A phenylalanine juts from a short helix on the target, hydroxymyristoyl-ACP dehydratase from Aquimarina, right beside the exposed edge of a β-sheet. Our 64-residue minibinder sits across both helix and sheet. Every structure here is a model, and every effect on binding is computed rather than measured.

Target: MTTLSILKELPYQKPFLFVDRIIHVNEQQITGTYTFLEDEYFYKGHQKKEPVTPGFILIECMSQIGLVSLGIYLFRNELRDEPLGVAITDTNIHFYTSVLPGEKVTVISDKEYFKFNILKCKMVMYDSKQNLIAKGTITAKLTP

Starting binder: HFKFTITMRLHYNNPKLESYLGDLYFAYLIYKLLKKLGAKVKLEIKIKKKKKSVEIEIKITFEF

In silico complex, binder last:
């Protein structure tokens, strides 16, 4: 399974797709990137000051790159009629710096636990200058 | 009779007020969506403010 085929199998589309590229994947780890667009829906409000990417959006980006994409890889030898089902059950994320419109992020995710279709991953998110944006864990139930 | 629990722990280091208020609003929207879909839903929010950080724990329990 190629990194491009993982992207094709993601059950997301704009404006809720937050994966541009999967750089590396194996049984234990995945790395991917996304660049937040200047005109993303969640930057629009009644103010025009310095919008920042909401924490829930950063978590969604981390989960799409670090958990869902890894889950697609882990189930690569199983045929499916429908996209991989994902239900996030637990997140424990520390935020250190903000992400502005136009900024590129890199997510590195390590598998901590995968049994009974429950996937738990430890993740870190960096900006293009390698500053730590966020880190922690996300756990989800997968339905292949 | 299944109960589903989603637990989110969010730790903001030196945040702007608007950052975590937006995330609280998203949690409320999730709660409303689940109620609209017919679930019995419980939303619990715990906020701890410290000098340079905020910790928010959001727990959503629901069943259909």
């Amino acid at each position: 399974m190629t990194t491009l085929s993982i992207l094709k199998e993601l059950p997301y589309q704009k404006p809720f797709l937050f994966v541009d590229r999967i750089i590396h994947v194996n049984e234990q780890q995945i790395t991917g990137t996304y660049t937040f667009l200047e005109d993303e829906y969640f930057y629009k409000g009644h103010q025009k000051k310095e919008p920042v990417t909401p924490g829930f959006i950063l978590i969604e980006c981390m989960s799409q790159i670090g958990l869902v994409s890894l889950g697609i890889y882990l189930f690569r030898n199983e045929l499916r009629d429908e996209p991989l089902g994902v239900a996030i059950t637990d997140t424990n994320i520390h935020f250190y710096t903000s992400v502005l419109p136009g900024e590129k992020v890199t997510v590195i995710s390590d598998k901590e636990y995968f049994k009974f279709n429950i996937l738990k991953c430890k993740m870190v998110m960096y900006d293009s200058k390698q500053n730590l944006i966020a880190k922690g864990t996300i756990t989800a139930k997968l339905t292949p | 009779h299944f109960k589903f629990t989603i637990t989110m722990r969010l730790h903001y280091n030196n945040p702007k007020l608007e950052s975590y208020l937006g995330d609280l609003y998203f949690a409320y929207l999730i709660y409303k969506l689940l109620k609209k879909l017919g679930a019995k839903v419980k939303l619990e929010i715990k906020i701890k403010k410290k000098k340079k950080s905020v910790e928010i724990e959001i727990k959503i329990t629901f069943e259909f």

That phenylalanine is the target's F56, and the binder's M8, D23, F26 and A27 gather around it. The binder's first strand pairs with the target's edge strand through backbone hydrogen bonds from T89 to F95. Its side chains alternate: R9 and H11 lie over the target's N92 and H94, while L10 and Y12 meet the target's F95 on the other face.

We begin with R9→D, which leaves predicted binding about the same. The binder's arginine forms a salt bridge with the target's D90, and aspartate would put like charges side by side. The variant has no reliable modelled placement, so its contacts are unknown, but the salt bridge seems to count for little. R9 stays.

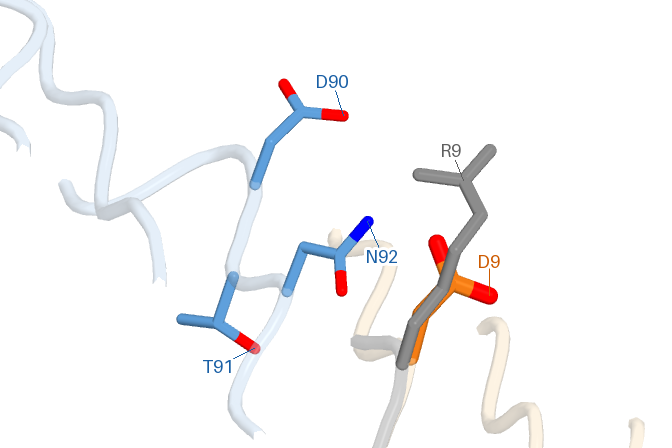
R9→D near the target's D90, T91 and N92, with the old side chain gray, the new one orange and target residues blue. The close-ups each come from a single predicted structure, whose polar contacts are dashed; some don't hold up in repeat predictions, and the text doesn't count them.

N13→F also ranks level with the start. In the loop after the binder's first strand, N13 hydrogen-bonds to the backbone of the target's F95 and leans on Y96. Phenylalanine offers more surface but no polar group. Its placement is uncertain too, and it is not kept.

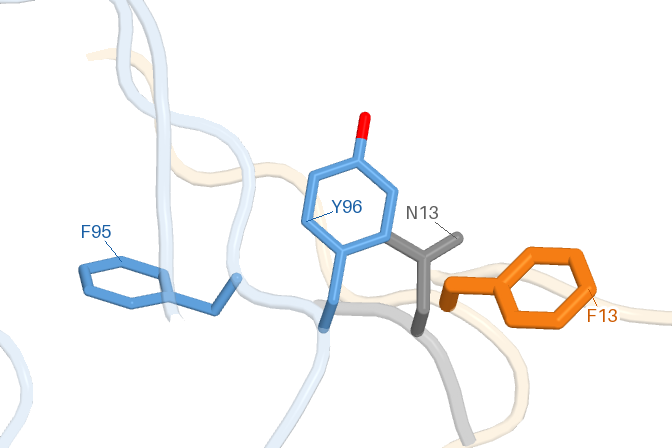
N13→F beside the target's F95 and Y96.

With Y12→I, the modelled interaction gets weaker. The binder's tyrosine rests against the target's F95, and a short, branched side chain may be a poor substitute for its ring. Without a dependable pose, that remains an inference.

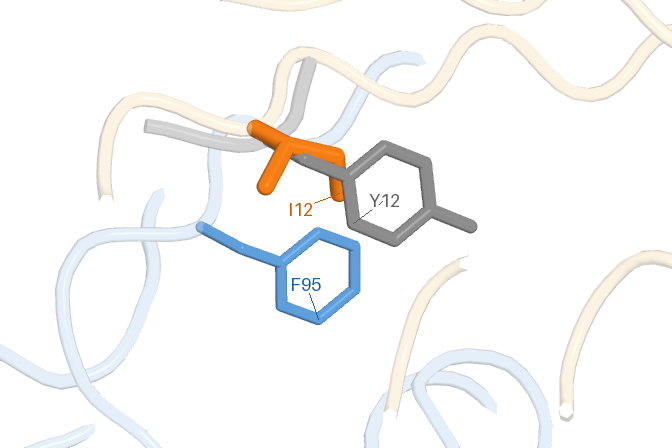
Y12→I next to the target's F95.

R9→Q/H11→V/N13→V/D23→A ranks lower than the start. It removes the binder side chains that bond to the target's D90 and N92, along with D23, which hydrogen-bonds to the backbone of the target's G55 and F56. The new complex is uncertain, and no single mutation can be blamed.

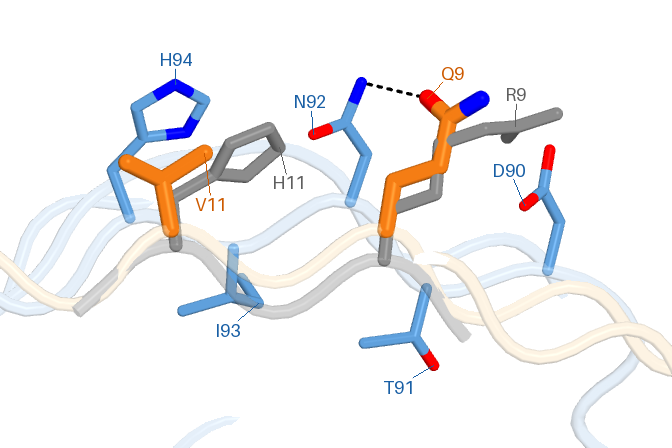
R9→Q and H11→V along the target's strand from D90 to H94.

H11→A on its own reduces predicted binding. The binder's histidine hydrogen-bonds to the target's N92 and lies against H94, and a methyl group is probably too small to replace it. Again, the model cannot place the variant with confidence.

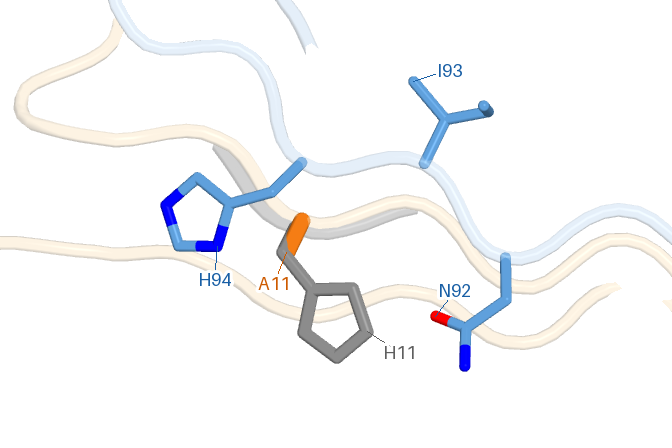
H11→A opposite the target's N92, I93 and H94.

Y12→D ranks lower as well. It trades the ring that touches the target's F95 for a small charged group, a likely mismatch for a greasy neighbor, though the pose is unresolved. The starting sequence remains the best design so far.

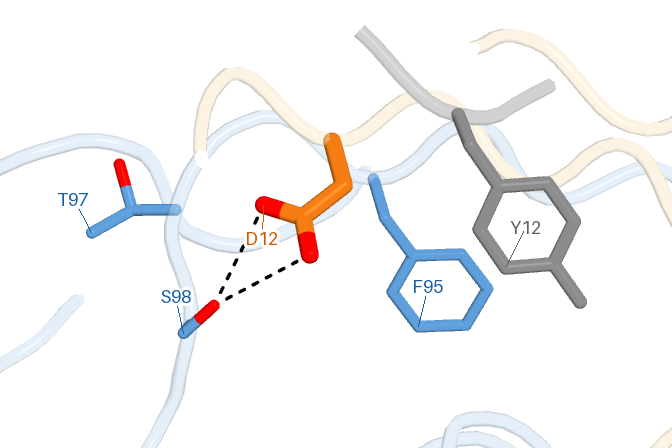
Y12→D with the target's F95, T97 and S98.

L10→M improves predicted binding. Leucine touches only the target's F95, whereas methionine also reaches F56 and I59. A longer, flexible, nonpolar side chain seems well suited to the space between the target's strand and helix. M10 is carried forward.

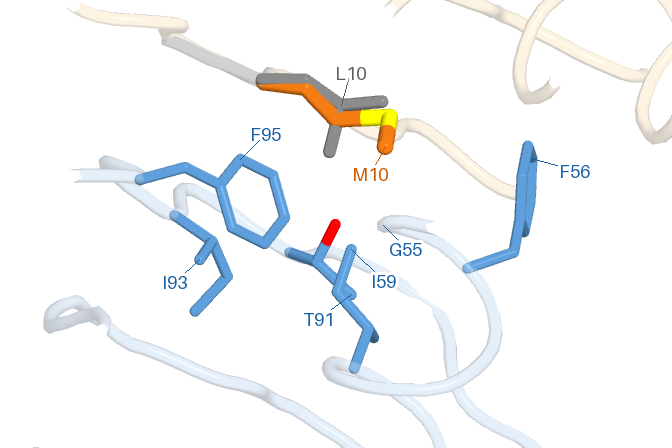
L10→M among the target's G55, F56, I59, T91, I93 and F95.

Adding N13→H makes the modelled interaction stronger. Histidine keeps the backbone pairing with the target's F95, gives up asparagine's extra bond to that backbone, and hydrogen-bonds to H94 instead. It also nestles against H94, F95 and Y96, although the binder's M10 slips off F56. Since phenylalanine brought no gain here in the starting design, the advantage may lie in a ring that can hydrogen-bond. This becomes the best design so far.

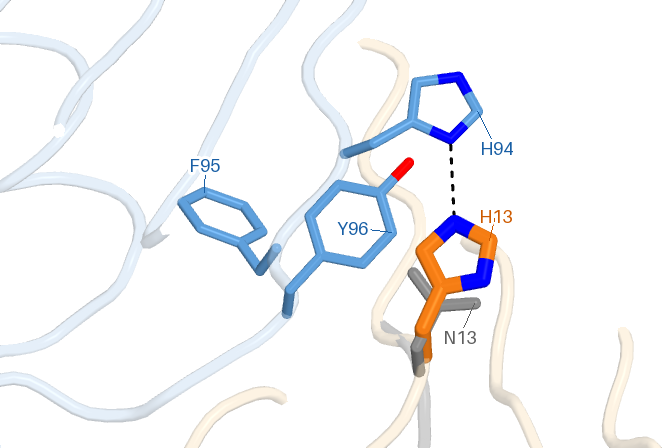
N13→H by the target's H94, F95 and Y96.

Next comes I6→V/R9→N/H11→Y/E18→Q, and it ranks higher. The binder's R9 had already lost its salt bridge, and N9 now hydrogen-bonds to the target's N92. Y11 gives up histidine's bond to N92 but stays against H94. Where E18 had no lasting contact, Q18 bonds to the backbone of the target's T53 and touches F95. V6, like the isoleucine before it, only grazes the target, and M10 regains F56. The credit cannot be divided, and all four mutations are kept.

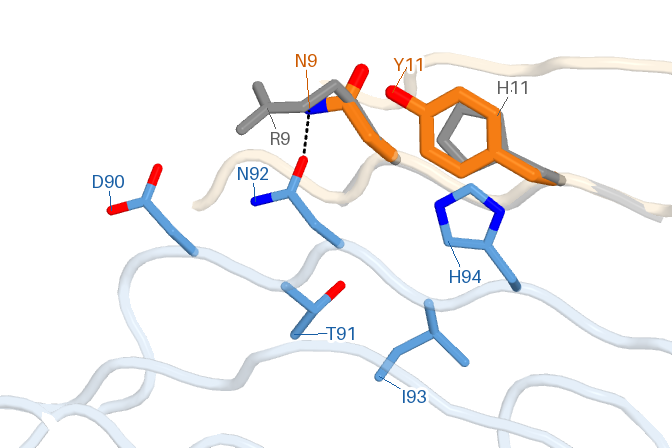
H11→Y and R9→N across from the target's D90, T91, N92, I93 and H94.

Under M10→W/Y12→F/L17→P/Y25→L, predicted binding falls sharply. W10 retains methionine's partners and adds a hydrogen bond to the target's T91, F12 still meets F95, and L25 brushes H46. However, P17 loses leucine's contact with the target's T97, and the binder's Q18 leaves F95. Tryptophan's bulk, the missing tyrosine hydroxyl or a stiffened loop could each contribute. The set is dropped.

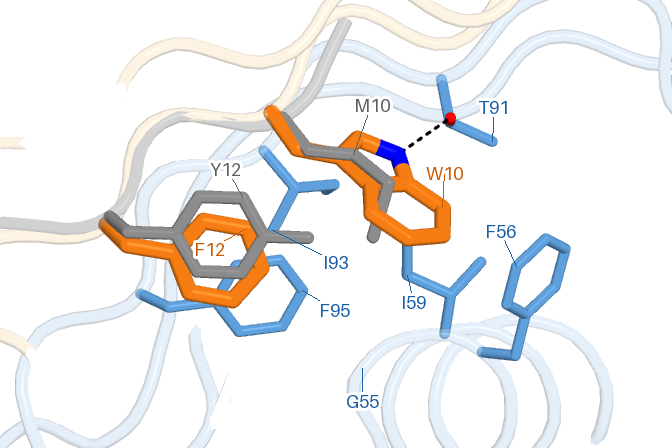
M10→W and Y12→F with the target's G55, F56, I59, T91, I93 and F95.

Y12→W alone ranks far lower than the best design so far. Tryptophan keeps the target's F95 and reaches G55, and the binder's F4 picks up contacts around I88. Meanwhile, the binder's H13 no longer rests on H94, nor Q18 on F95. The larger ring may be displacing its neighbors, so extra contact need not mean a better fit.

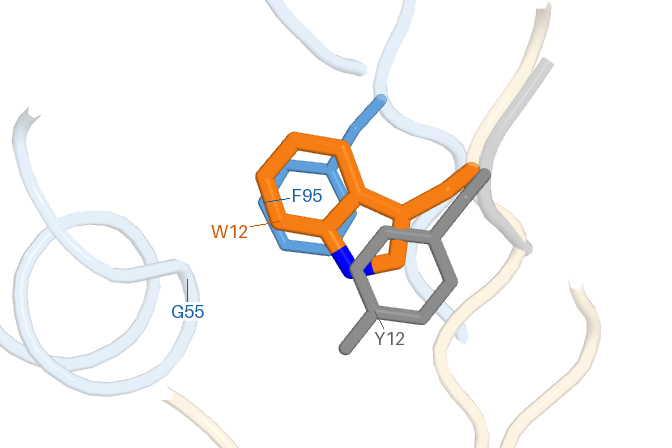
Y12→W beside the target's G55 and F95.

M10→Q/Y12→K/D23→N/Y25→H makes the modelled interaction much weaker, and no trustworthy pose emerges. The binder's M10 and Y12, both against the target's F95, give way to polar side chains, and D23 loses its charge beside the backbone of G55 and F56. Y25 had no regular contact to lose. Any of the first three changes could plausibly be costly.

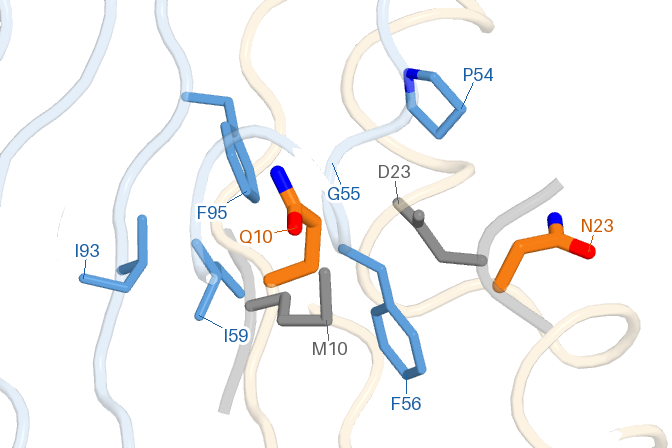
D23→N and M10→Q laid onto the earlier design's pose, near the target's P54, G55, F56, I59, I93 and F95.

Predicted binding is essentially unchanged by I30→Q. Isoleucine on the binder's helix touches the target's F56, while glutamine makes no consistent contact, and the binder's M10 also lets go of F56. Other residues around that ring may provide enough cover. With nothing gained, I30 stays.

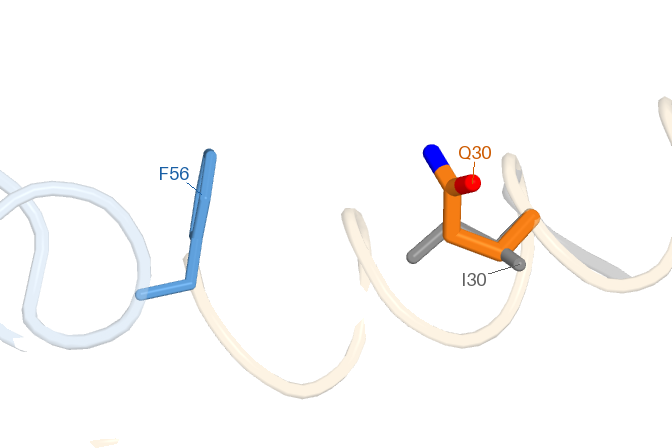
I30→Q near the target's F56.

For Y11→K, the ranking drops a long way. Lysine preserves the backbone bonds to the target's I93 and F95 and still touches H94, but the binder's N9 loses its bond to N92 and M10 loses G55. These shifts hardly explain so large a fall. A flat ring may simply sit better on H94, which would also fit the loss with alanine.

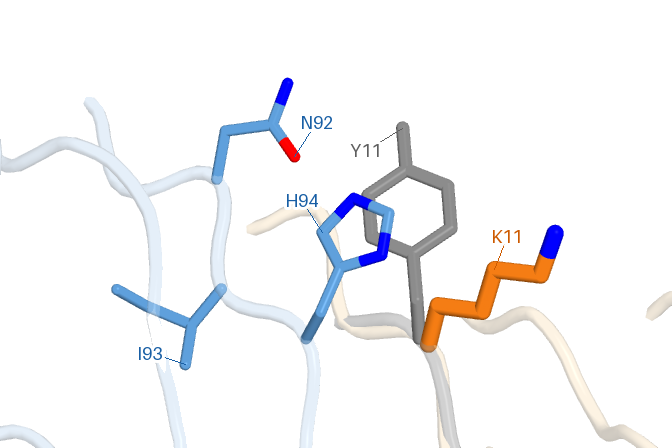
Y11→K facing the target's N92, I93 and H94.

M10→Q/Y11→R/F26→V/A27→I greatly reduces predicted binding. Q10 holds on to the target's I59 and F95 but not G55 or F56. R11 keeps tyrosine's contacts, yet the binder's N9 again loses its bond to N92, and Q18 leaves F95. On the binder's helix, V26 falls short of F56 while I27 moves against it. New contacts from the binder's F4 and L17 evidently do not compensate, though the cause cannot be pinned on one mutation.

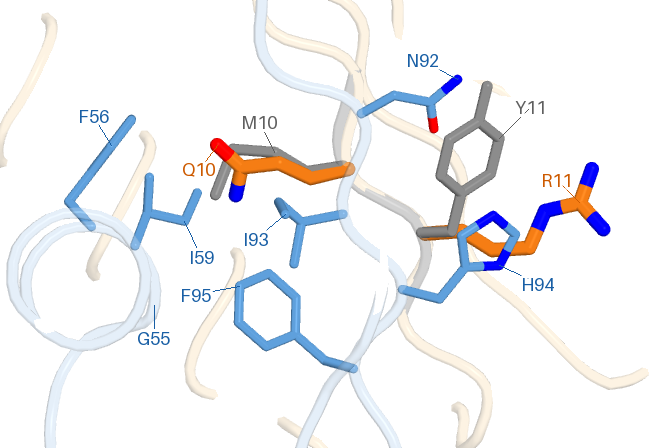
M10→Q and Y11→R with the target's G55, F56, I59 and N92 through F95.

V6→S makes little difference to the modelled interaction. Valine only skims the target's I88 and T89. Serine hydrogen-bonds to the backbone of I88, and the binder's F4 settles against A87 and T89. A bond at this outer edge may be worth little more than one to water, and V6 is retained.

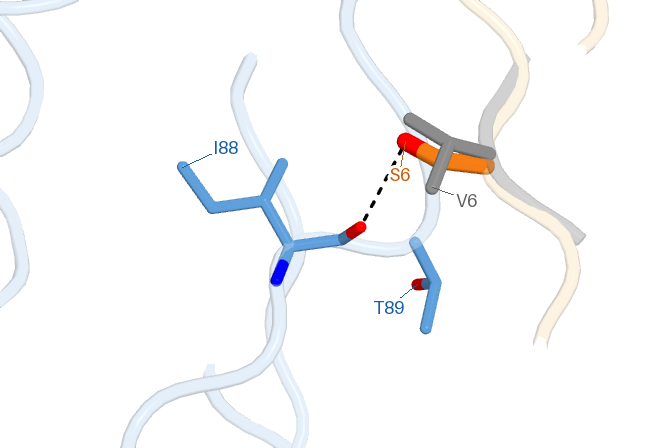
V6→S alongside the target's I88 and T89.

M10→N ranks far lower. Asparagine touches the target's F95 but no longer reaches G55, F56 or I59. The binder's M8 also loses F56 and D23 loses G55, although Q18 gains a bond to the backbone of F95. A short polar side chain apparently leaves this greasy space unfilled and loosens the contacts around it.

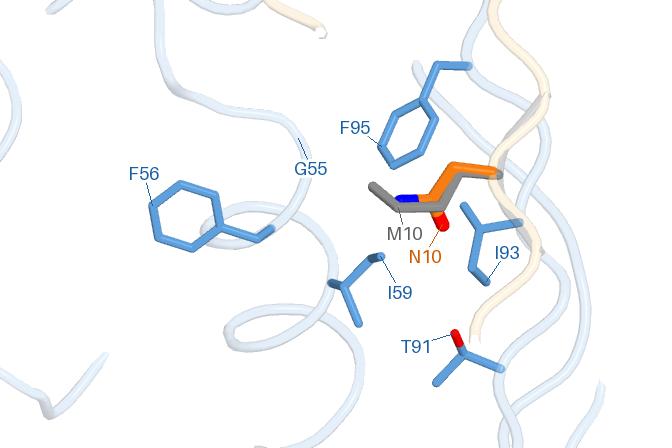
M10→N amid the target's G55, F56, I59, T91, I93 and F95.

The best design overall is therefore I6→V/R9→N/L10→M/H11→Y/N13→H/E18→Q. It ranks far higher than the start, and its interface is predicted with confidence.

Final binder: HFKFTVTMNMYYHNPKLQSYLGDLYFAYLIYKLLKKLGAKVKLEIKIKKKKKSVEIEIKITFEF

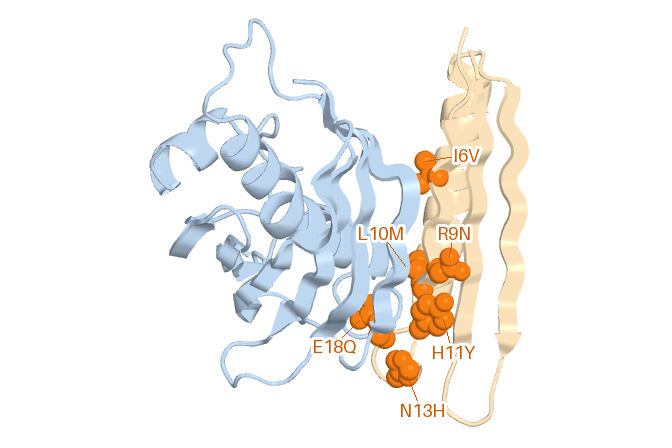
The whole final complex, with the target pale blue, the binder pale orange and side chains that differ from the start as orange spheres.

For this target, the predictions favor a binder strand paired with the edge from T89 to F95, with well-fitted side chains on both faces. On one face, binder position 10 does best with methionine, long and nonpolar enough to join the target's F56, I59 and F95, and position 12 with tyrosine against F95. On the other, they favor a ring at 11 over the target's H94 and histidine at 13 bonding to it.

Neutral amides at binder positions 9 and 18 supply hydrogen bonds to the target's N92 and T53, though their benefit is seen only as part of a group. The best model also keeps the binder's D23 at the backbone of G55 and F56, and M8 and F26 against the F56 ring. Binder positions 6 and 30 tolerate the polar residues tried, and a salt bridge to the target's D90 appears dispensable. The predictions argue against a short polar residue at 10, alanine or lysine at 11, and isoleucine, aspartate or tryptophan at 12.